# Replacements in a minibinder against NusB

The target is the transcription antitermination protein NusB from Escherichia coli O81.

Target sequence: MKPAARRRARECAVQALYSWQLSQNDIADVEYQFLAEQDVKDVDVLYFRELLAGVATNTAYLDGLMKPYLSRLLEELGQVEKAVLRIALYELSKRSDVPYKVAINEAIELAKSFGAEDSHKFVNGVLDKAAPVIRPNKK

Starting binder sequence: MAGLSKSEKKRRKKQFKMNLTTIKYIVIRYTKLMKESDSKKNKKELLKEMFETIAEAIKHYNKQ

The predicted pose of the binder on its target:
Amino acid sequence: MKPAARRRARECAVQALYSWQLSQNDIADVEYQFLAEQDVKDVDVLYFRELLAGVATNTAYLDGLMKPYLSRLLEELGQVEKAVLRIALYELSKRSDVPYKVAINEAIELAKSFGAEDSHKFVNGVLDKAAPVIRPNKK
Amino acid sequence: MAGLSKSEKKRRKKQFKMNLTTIKYIVIRYTKLMKESDSKKNKKELLKEMFETIAEAIKHYNKQ
């Protein structure tokens, strides 16, 4: 699958996870509604589904990976920042086929596209500390 | 107020769209729960919960 289609899948995942985090829906219902109603012709849909299911079933684990490096409570994070970090940490911890630099760079770009003015700086700061612990060889 | 940059306009549009989608999913969830409920009193509590959840989503949007 092309890298652009995976990038689109991450962009869709940020949007779906934002809604999942606030709506109290099951992730399967969010996935269904998103795919039924959004234009996904340029999207790696299998990878989109992987990201949603992977984050939702590993949420406590992923939150534990970032928690030591947060300057505020997890509950105080912006919803975009939370979704972006969860995706990046999922890729770093569970998707060895996603290169270290790619997971980090894609997270920064998602934060620029969807987050507040300085969200990408916050995301980068957290990943600079968490990513080497998850992947000491930085591959 | 100066005009927003192209990238800032695009970001704000994405955030607005995500919040509208969130509200839609909240309504879908609580409509399903109310259909599955077998008491008028429980349906009334579910409706109250739905509006509280919507209000919370709007609060998060306004903080961004």

Every structure and outcome here is computed, and none has been confirmed by experiment.

## Around the target's Tyr18 and Leu22

Does serine in place of the binder's Ala57, a second-helix residue with no lasting target contact, raise, lower or preserve binding?

It preserves predicted binding, so the starting sequence remains the working design. Ser57 only grazes the target's Leu22, probably too lightly for the added hydroxyl to matter.

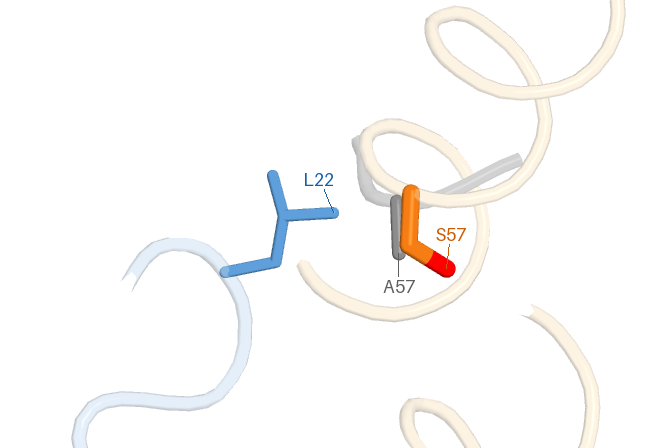
Serine in place of Ala57 beside the target's Leu22, with the old side chain gray, the new one orange and the target blue. Dashes in these pictures mark polar contacts in a single prediction; the text follows the consensus of the predictions, so the two can differ.

In the binder's first helix, Gln15 hydrogen-bonds to the target's backbone at Phe114 and Gly115, while Thr22 bonds to the target's Ser19 and rests against Leu22. With tyrosine in place of Gln15 and serine in place of Thr22, does the binder attach better?

No, it is predicted to attach far less well. Ser22 keeps threonine's contacts, while Tyr15 trades the backbone bonds for contacts with the target's Tyr18 and Val80. Losing those bonds is a likely cause, though neither replacement is tested alone.

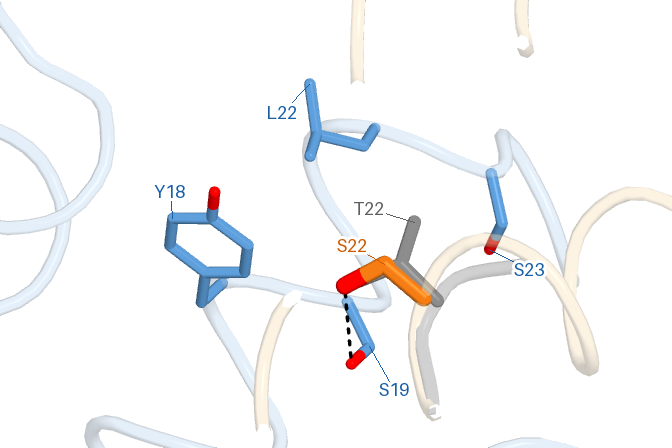
Serine in place of Thr22, with the target's Tyr18, Ser19, Leu22 and Ser23.

## The target's Gln79 and Gln33

The binder's Ile28 lies against the target's Gln33. On the second helix, His60 meets the target's Leu22 and Gln79, and Lys63 has no regular partner. What do aspartate in place of Ile28, glutamate in place of His60 and arginine in place of Lys63 do to affinity?

They raise predicted affinity, and all three enter the working design. Each adds a hydrogen bond to the target: Asp28 to Gln33, Glu60 to the backbone of Gln79, and Arg63 to the backbone of Glu76. Glu60 also settles against the target's Tyr18 and Gly78. The added polar pairing plausibly helps, but the credit cannot be divided.

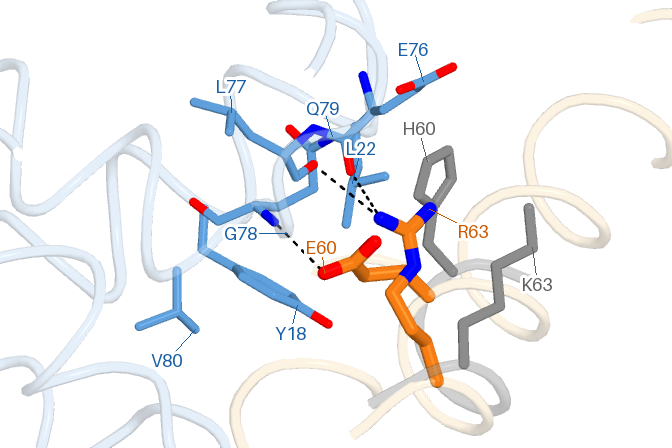
Glutamate in place of His60 and arginine in place of Lys63, with the target's Tyr18, Leu22 and Glu76 through Val80.

Is the binder worse with aspartate in place of Glu60, which spans the target's Tyr18, Leu22, Gly78 and Gln79?

Yes, it is predicted to bind worse, and glutamate stays. Asp60 keeps the backbone bond and adds one to the target's Tyr18, but loses touch with Leu22 and Gly78; the binder's Arg63 also loses its bond. Since the charge is unchanged, glutamate's extra carbon probably gives a better reach.

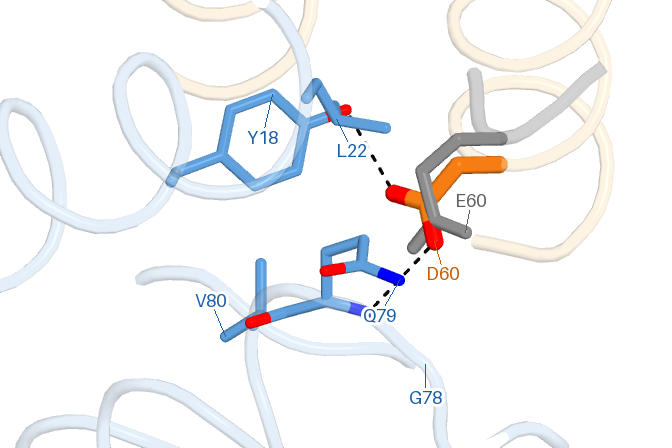
Aspartate in place of Glu60, with the target's Tyr18, Leu22, Gly78 and Gln79.

## The target's Asn25 loop

On the first helix, Asn19 hydrogen-bonds to the target's Tyr18, and Arg29 lies along the target's Gln24 and Asn25. Do leucine in place of Asn19 and glycine in place of Arg29 make the binder less effective?

No, it is predicted to be more effective, and both are carried forward. Leu19 finds no lasting partner, Gly29 merely brushes the target's Asn25, and the binder's Arg63 loses its backbone bond. The contacts do not explain the gain.

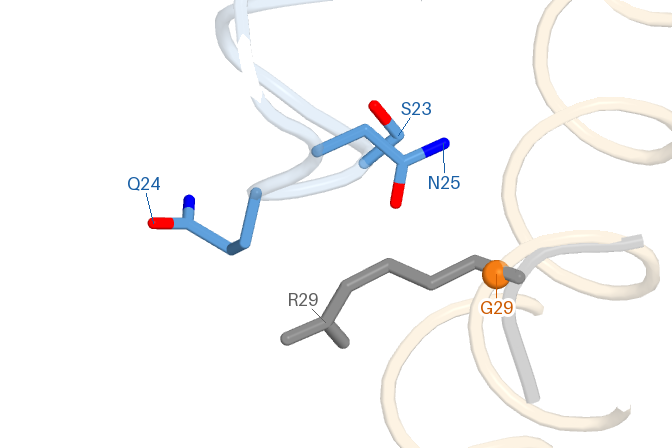
Glycine in place of Arg29, with the target's Ser23, Gln24 and Asn25.

## The target's Phe114 and Gln79

The binder's Lys14 leans on the target's Phe114, which the binder's terminal Gln64 also skims. Do tyrosine in place of Lys14 and serine in place of Gln64 raise, lower or preserve binding?

They preserve modelled binding and are not kept. Tyr14 contacts the target's Phe114 and Gln15, while Ser64 loses contact. An aromatic ring may simply do the same job as lysine's hydrocarbon stem.

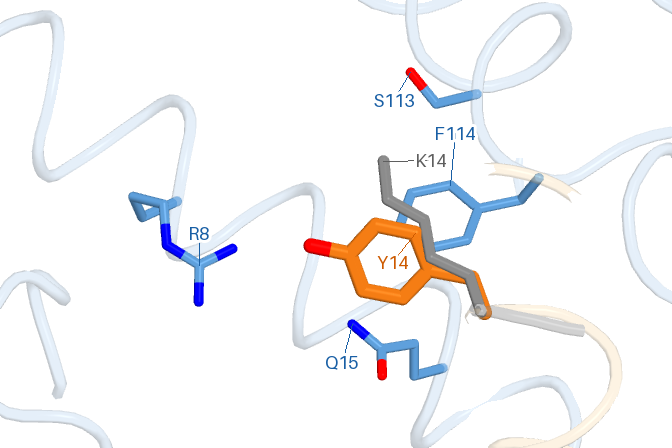
Tyrosine in place of Lys14, with the target's Arg8, Gln15, Ser113 and Phe114.

The binder's Glu60 contacts the target's Tyr18 and bonds to its Gln79 backbone, while the binder's Arg63 now only grazes that area. Does the binder attach better with leucine in place of Glu60 and glutamine in place of Arg63?

No, it is expected to attach less well. Leu60 scarcely reaches the target's Leu22 and Gln79, and Gln63 has no stable contact. Leucine's side chain cannot hydrogen-bond, which may explain the drop, although Gln63 could contribute.

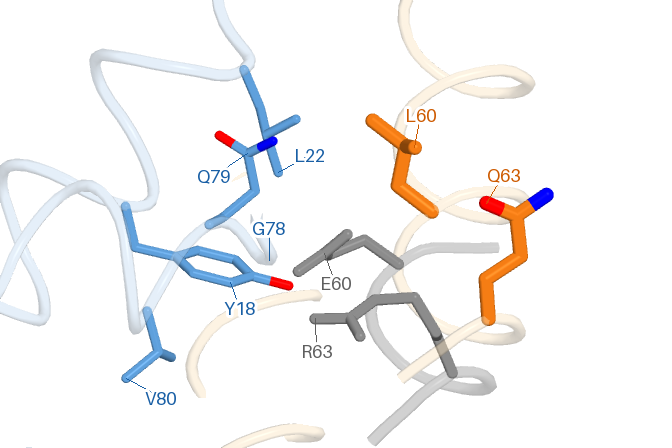
Leucine in place of Glu60 and glutamine in place of Arg63, with the target's Tyr18, Leu22, Gly78 and Gln79.

In the first helix, Arg11 lies over the target's Ser113 and Phe114 and bonds to its Gly115 backbone, while Met18 nestles among the target's Gln15, Tyr18 and Phe114. What do glutamine in place of Arg11 and isoleucine in place of Met18 do to affinity?

They lower computed affinity sharply. Gln11 bonds to the target's backbone at Lys112 and Gly115 but loses arginine's packing, while Ile18 keeps methionine's neighbours. The lost packing and positive charge may be responsible, or branched isoleucine may fit less well than flexible methionine.

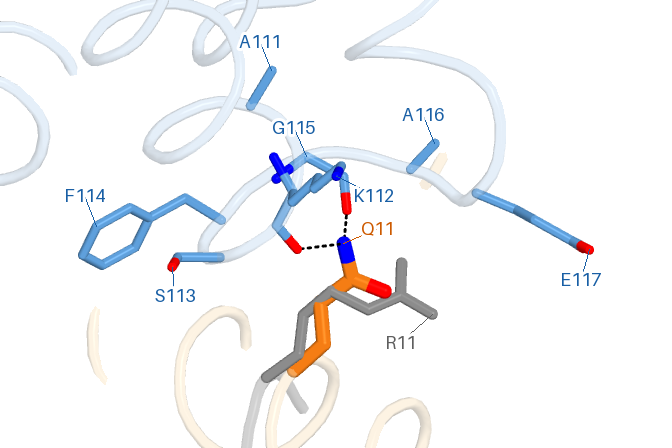
Glutamine in place of Arg11, with the target's Ala111 through Glu117.

## Along the target's Tyr18 to Gln24

Is the binder worse with lysine in place of Thr53, a second-helix residue that just reaches the target's Leu22?

No, it is predicted to bind slightly better, and Lys53 joins the working design. It lies against the target's Ser23 and Gln24 and hydrogen-bonds to the latter. Its length probably opens up a polar patch beyond threonine's reach.

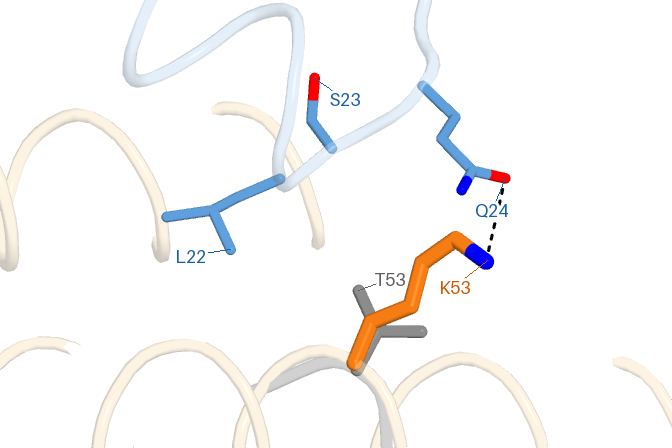
Lysine in place of Thr53, with the target's Leu22, Ser23 and Gln24.

Does methionine in place of Tyr61, which lightly touches the target's Tyr18 from the second helix, make the binder less effective?

Yes, it is less effective in the prediction. Met61 makes the same faint contact, but the binder's Lys53 loses its packing against the target. The ring may help position the helix, though local contacts offer no explanation.

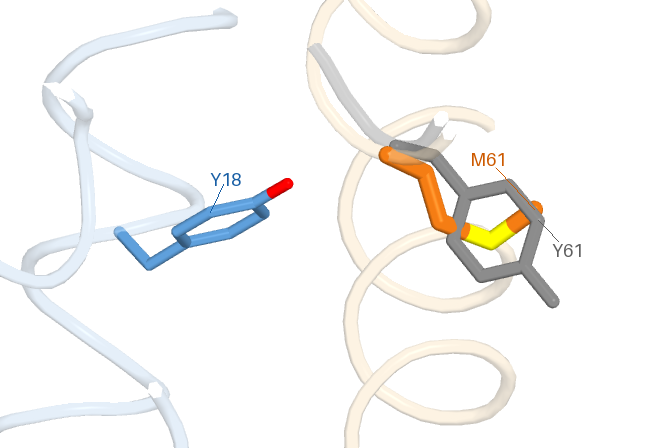
Methionine in place of Tyr61, with the target's Tyr18.

The binder's Tyr30 has no lasting target contact, its Glu56 rests on the target's Leu22, and its Arg63 skims the target's Leu77. Do glutamate in place of Tyr30, lysine in place of Glu56 and lysine in place of Arg63 raise, lower or preserve binding?

They preserve predicted binding, and the working design stands. Glu30 and Lys63 find no regular target partners. Lys56 still rests on the target's Leu22, suggesting that this contact depends more on a hydrocarbon stem than on charge.

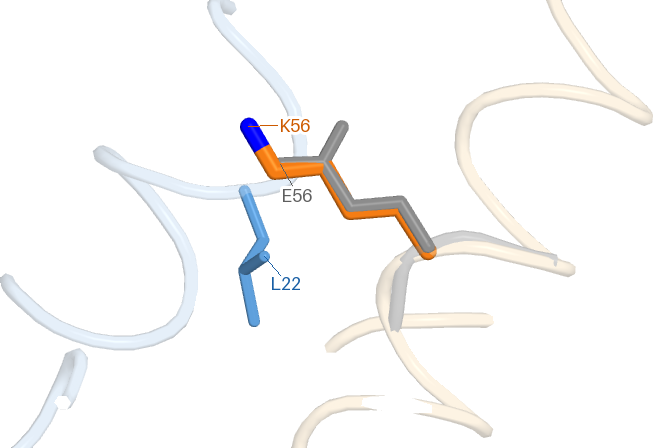
Lysine in place of Glu56, with the target's Leu22.

The binder's Glu8 sits near the target's like-charged Glu117, while its Glu56 and, faintly, Ala57 touch the target's Leu22. Does it attach better with glutamine in place of Glu8, lysine in place of Glu56 and serine in place of Ala57?

Yes, it is predicted to attach slightly better, and all three are kept. Neutral Gln8 grazes the target's Glu117, while Lys56 and Ser57 repeat the old contacts. Relief of charge repulsion is plausible, since the other two replacements appear in earlier variants that change little, but Gln8 is not tested alone.

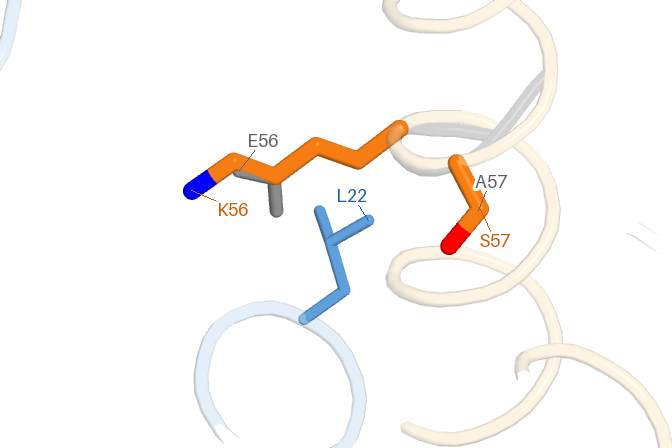
Lysine in place of Glu56 and serine in place of Ala57, with the target's Leu22.

## The target's Val80 and Asp29

The binder's Leu20 and Lys40 make no sustained target contact, and its Gln64 now hydrogen-bonds to the target's Tyr18. What do lysine in place of Leu20, glutamate in place of Lys40 and leucine in place of Gln64 do to affinity?

Predicted affinity holds steady, and none is kept. Lys20 and Glu40 remain unengaged, Leu64 settles against the target's Val80 and Gly115, and the binder's Arg11 loses its backbone bond. New packing may offset the lost hydrogen bonds.

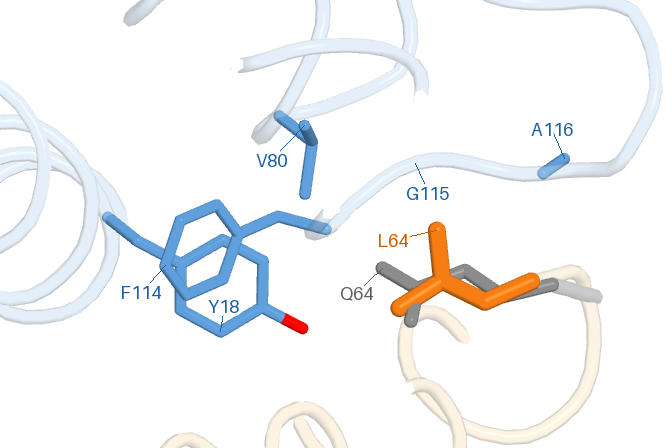
Leucine in place of Gln64, with the target's Tyr18, Val80 and Phe114 through Ala116.

Is the binder worse with lysine in place of Leu20 and arginine in place of Lys32, both first-helix positions without regular target partners?

No, it is predicted to bind about the same, so the working design is unchanged. Lys20 stays unengaged, while Arg32 forms a salt bridge with the target's Asp29. Competition from water may leave that pairing with little net benefit.

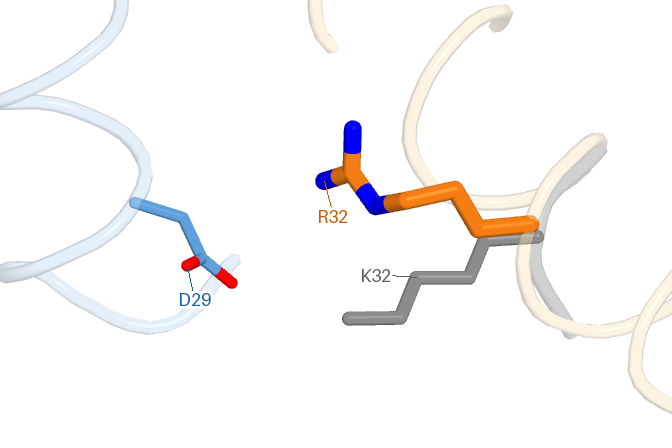
Arginine in place of Lys32, with the target's Asp29.

## The whole interface

The best design carries Gln8, Leu19, Asp28, Gly29, Lys53, Lys56, Ser57, Glu60 and Arg63. It is predicted to bind far better than the start, with a confidently modelled interface.

Its sequence: MAGLSKSQKKRRKKQFKMLLTTIKYIVDGYTKLMKESDSKKNKKELLKEMFEKIAKSIKEYNRQ

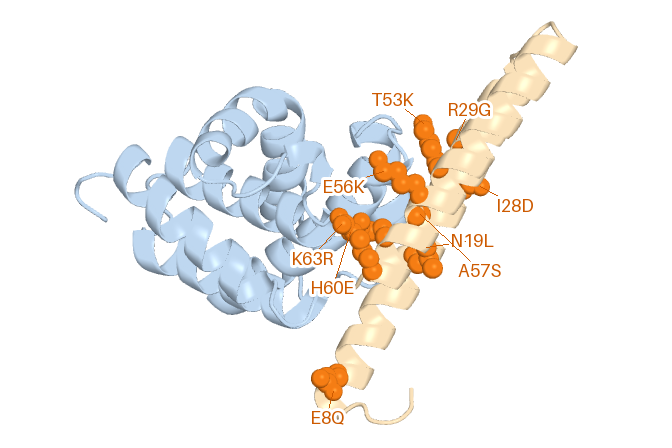
The final complex, with the target pale blue, the binder pale orange and side chains that differ from the start as orange spheres.

So what does NusB want from a binder?

Near the target's Phe114, the predictions favor long, positive Arg11, backbone-bonding Gln15 and flexible, nonpolar Met18 on the binder, although each is tested only alongside another replacement. A neutral binder residue at position 8 may suit the nearby acidic Glu117 of the target. Farther along, the binder's small, polar Thr22 bonds to the target's Ser19. The binder's Lys24 and Tyr25, never varied, supply a salt bridge to the target's Glu37 and aromatic packing against its Ser19, Val30 and Gln33.

On the binder's second helix, the predictions favor glutamate at 60 facing the target's Gln79 backbone, a long hydrogen-bond donor at 53 reaching the target's Gln24, and tyrosine over methionine at 61. They argue against shortening the binder's Glu60, probably against making it nonpolar, and most strongly against pairing Tyr15 with Ser22 or Gln11 with Ile18 in its first helix.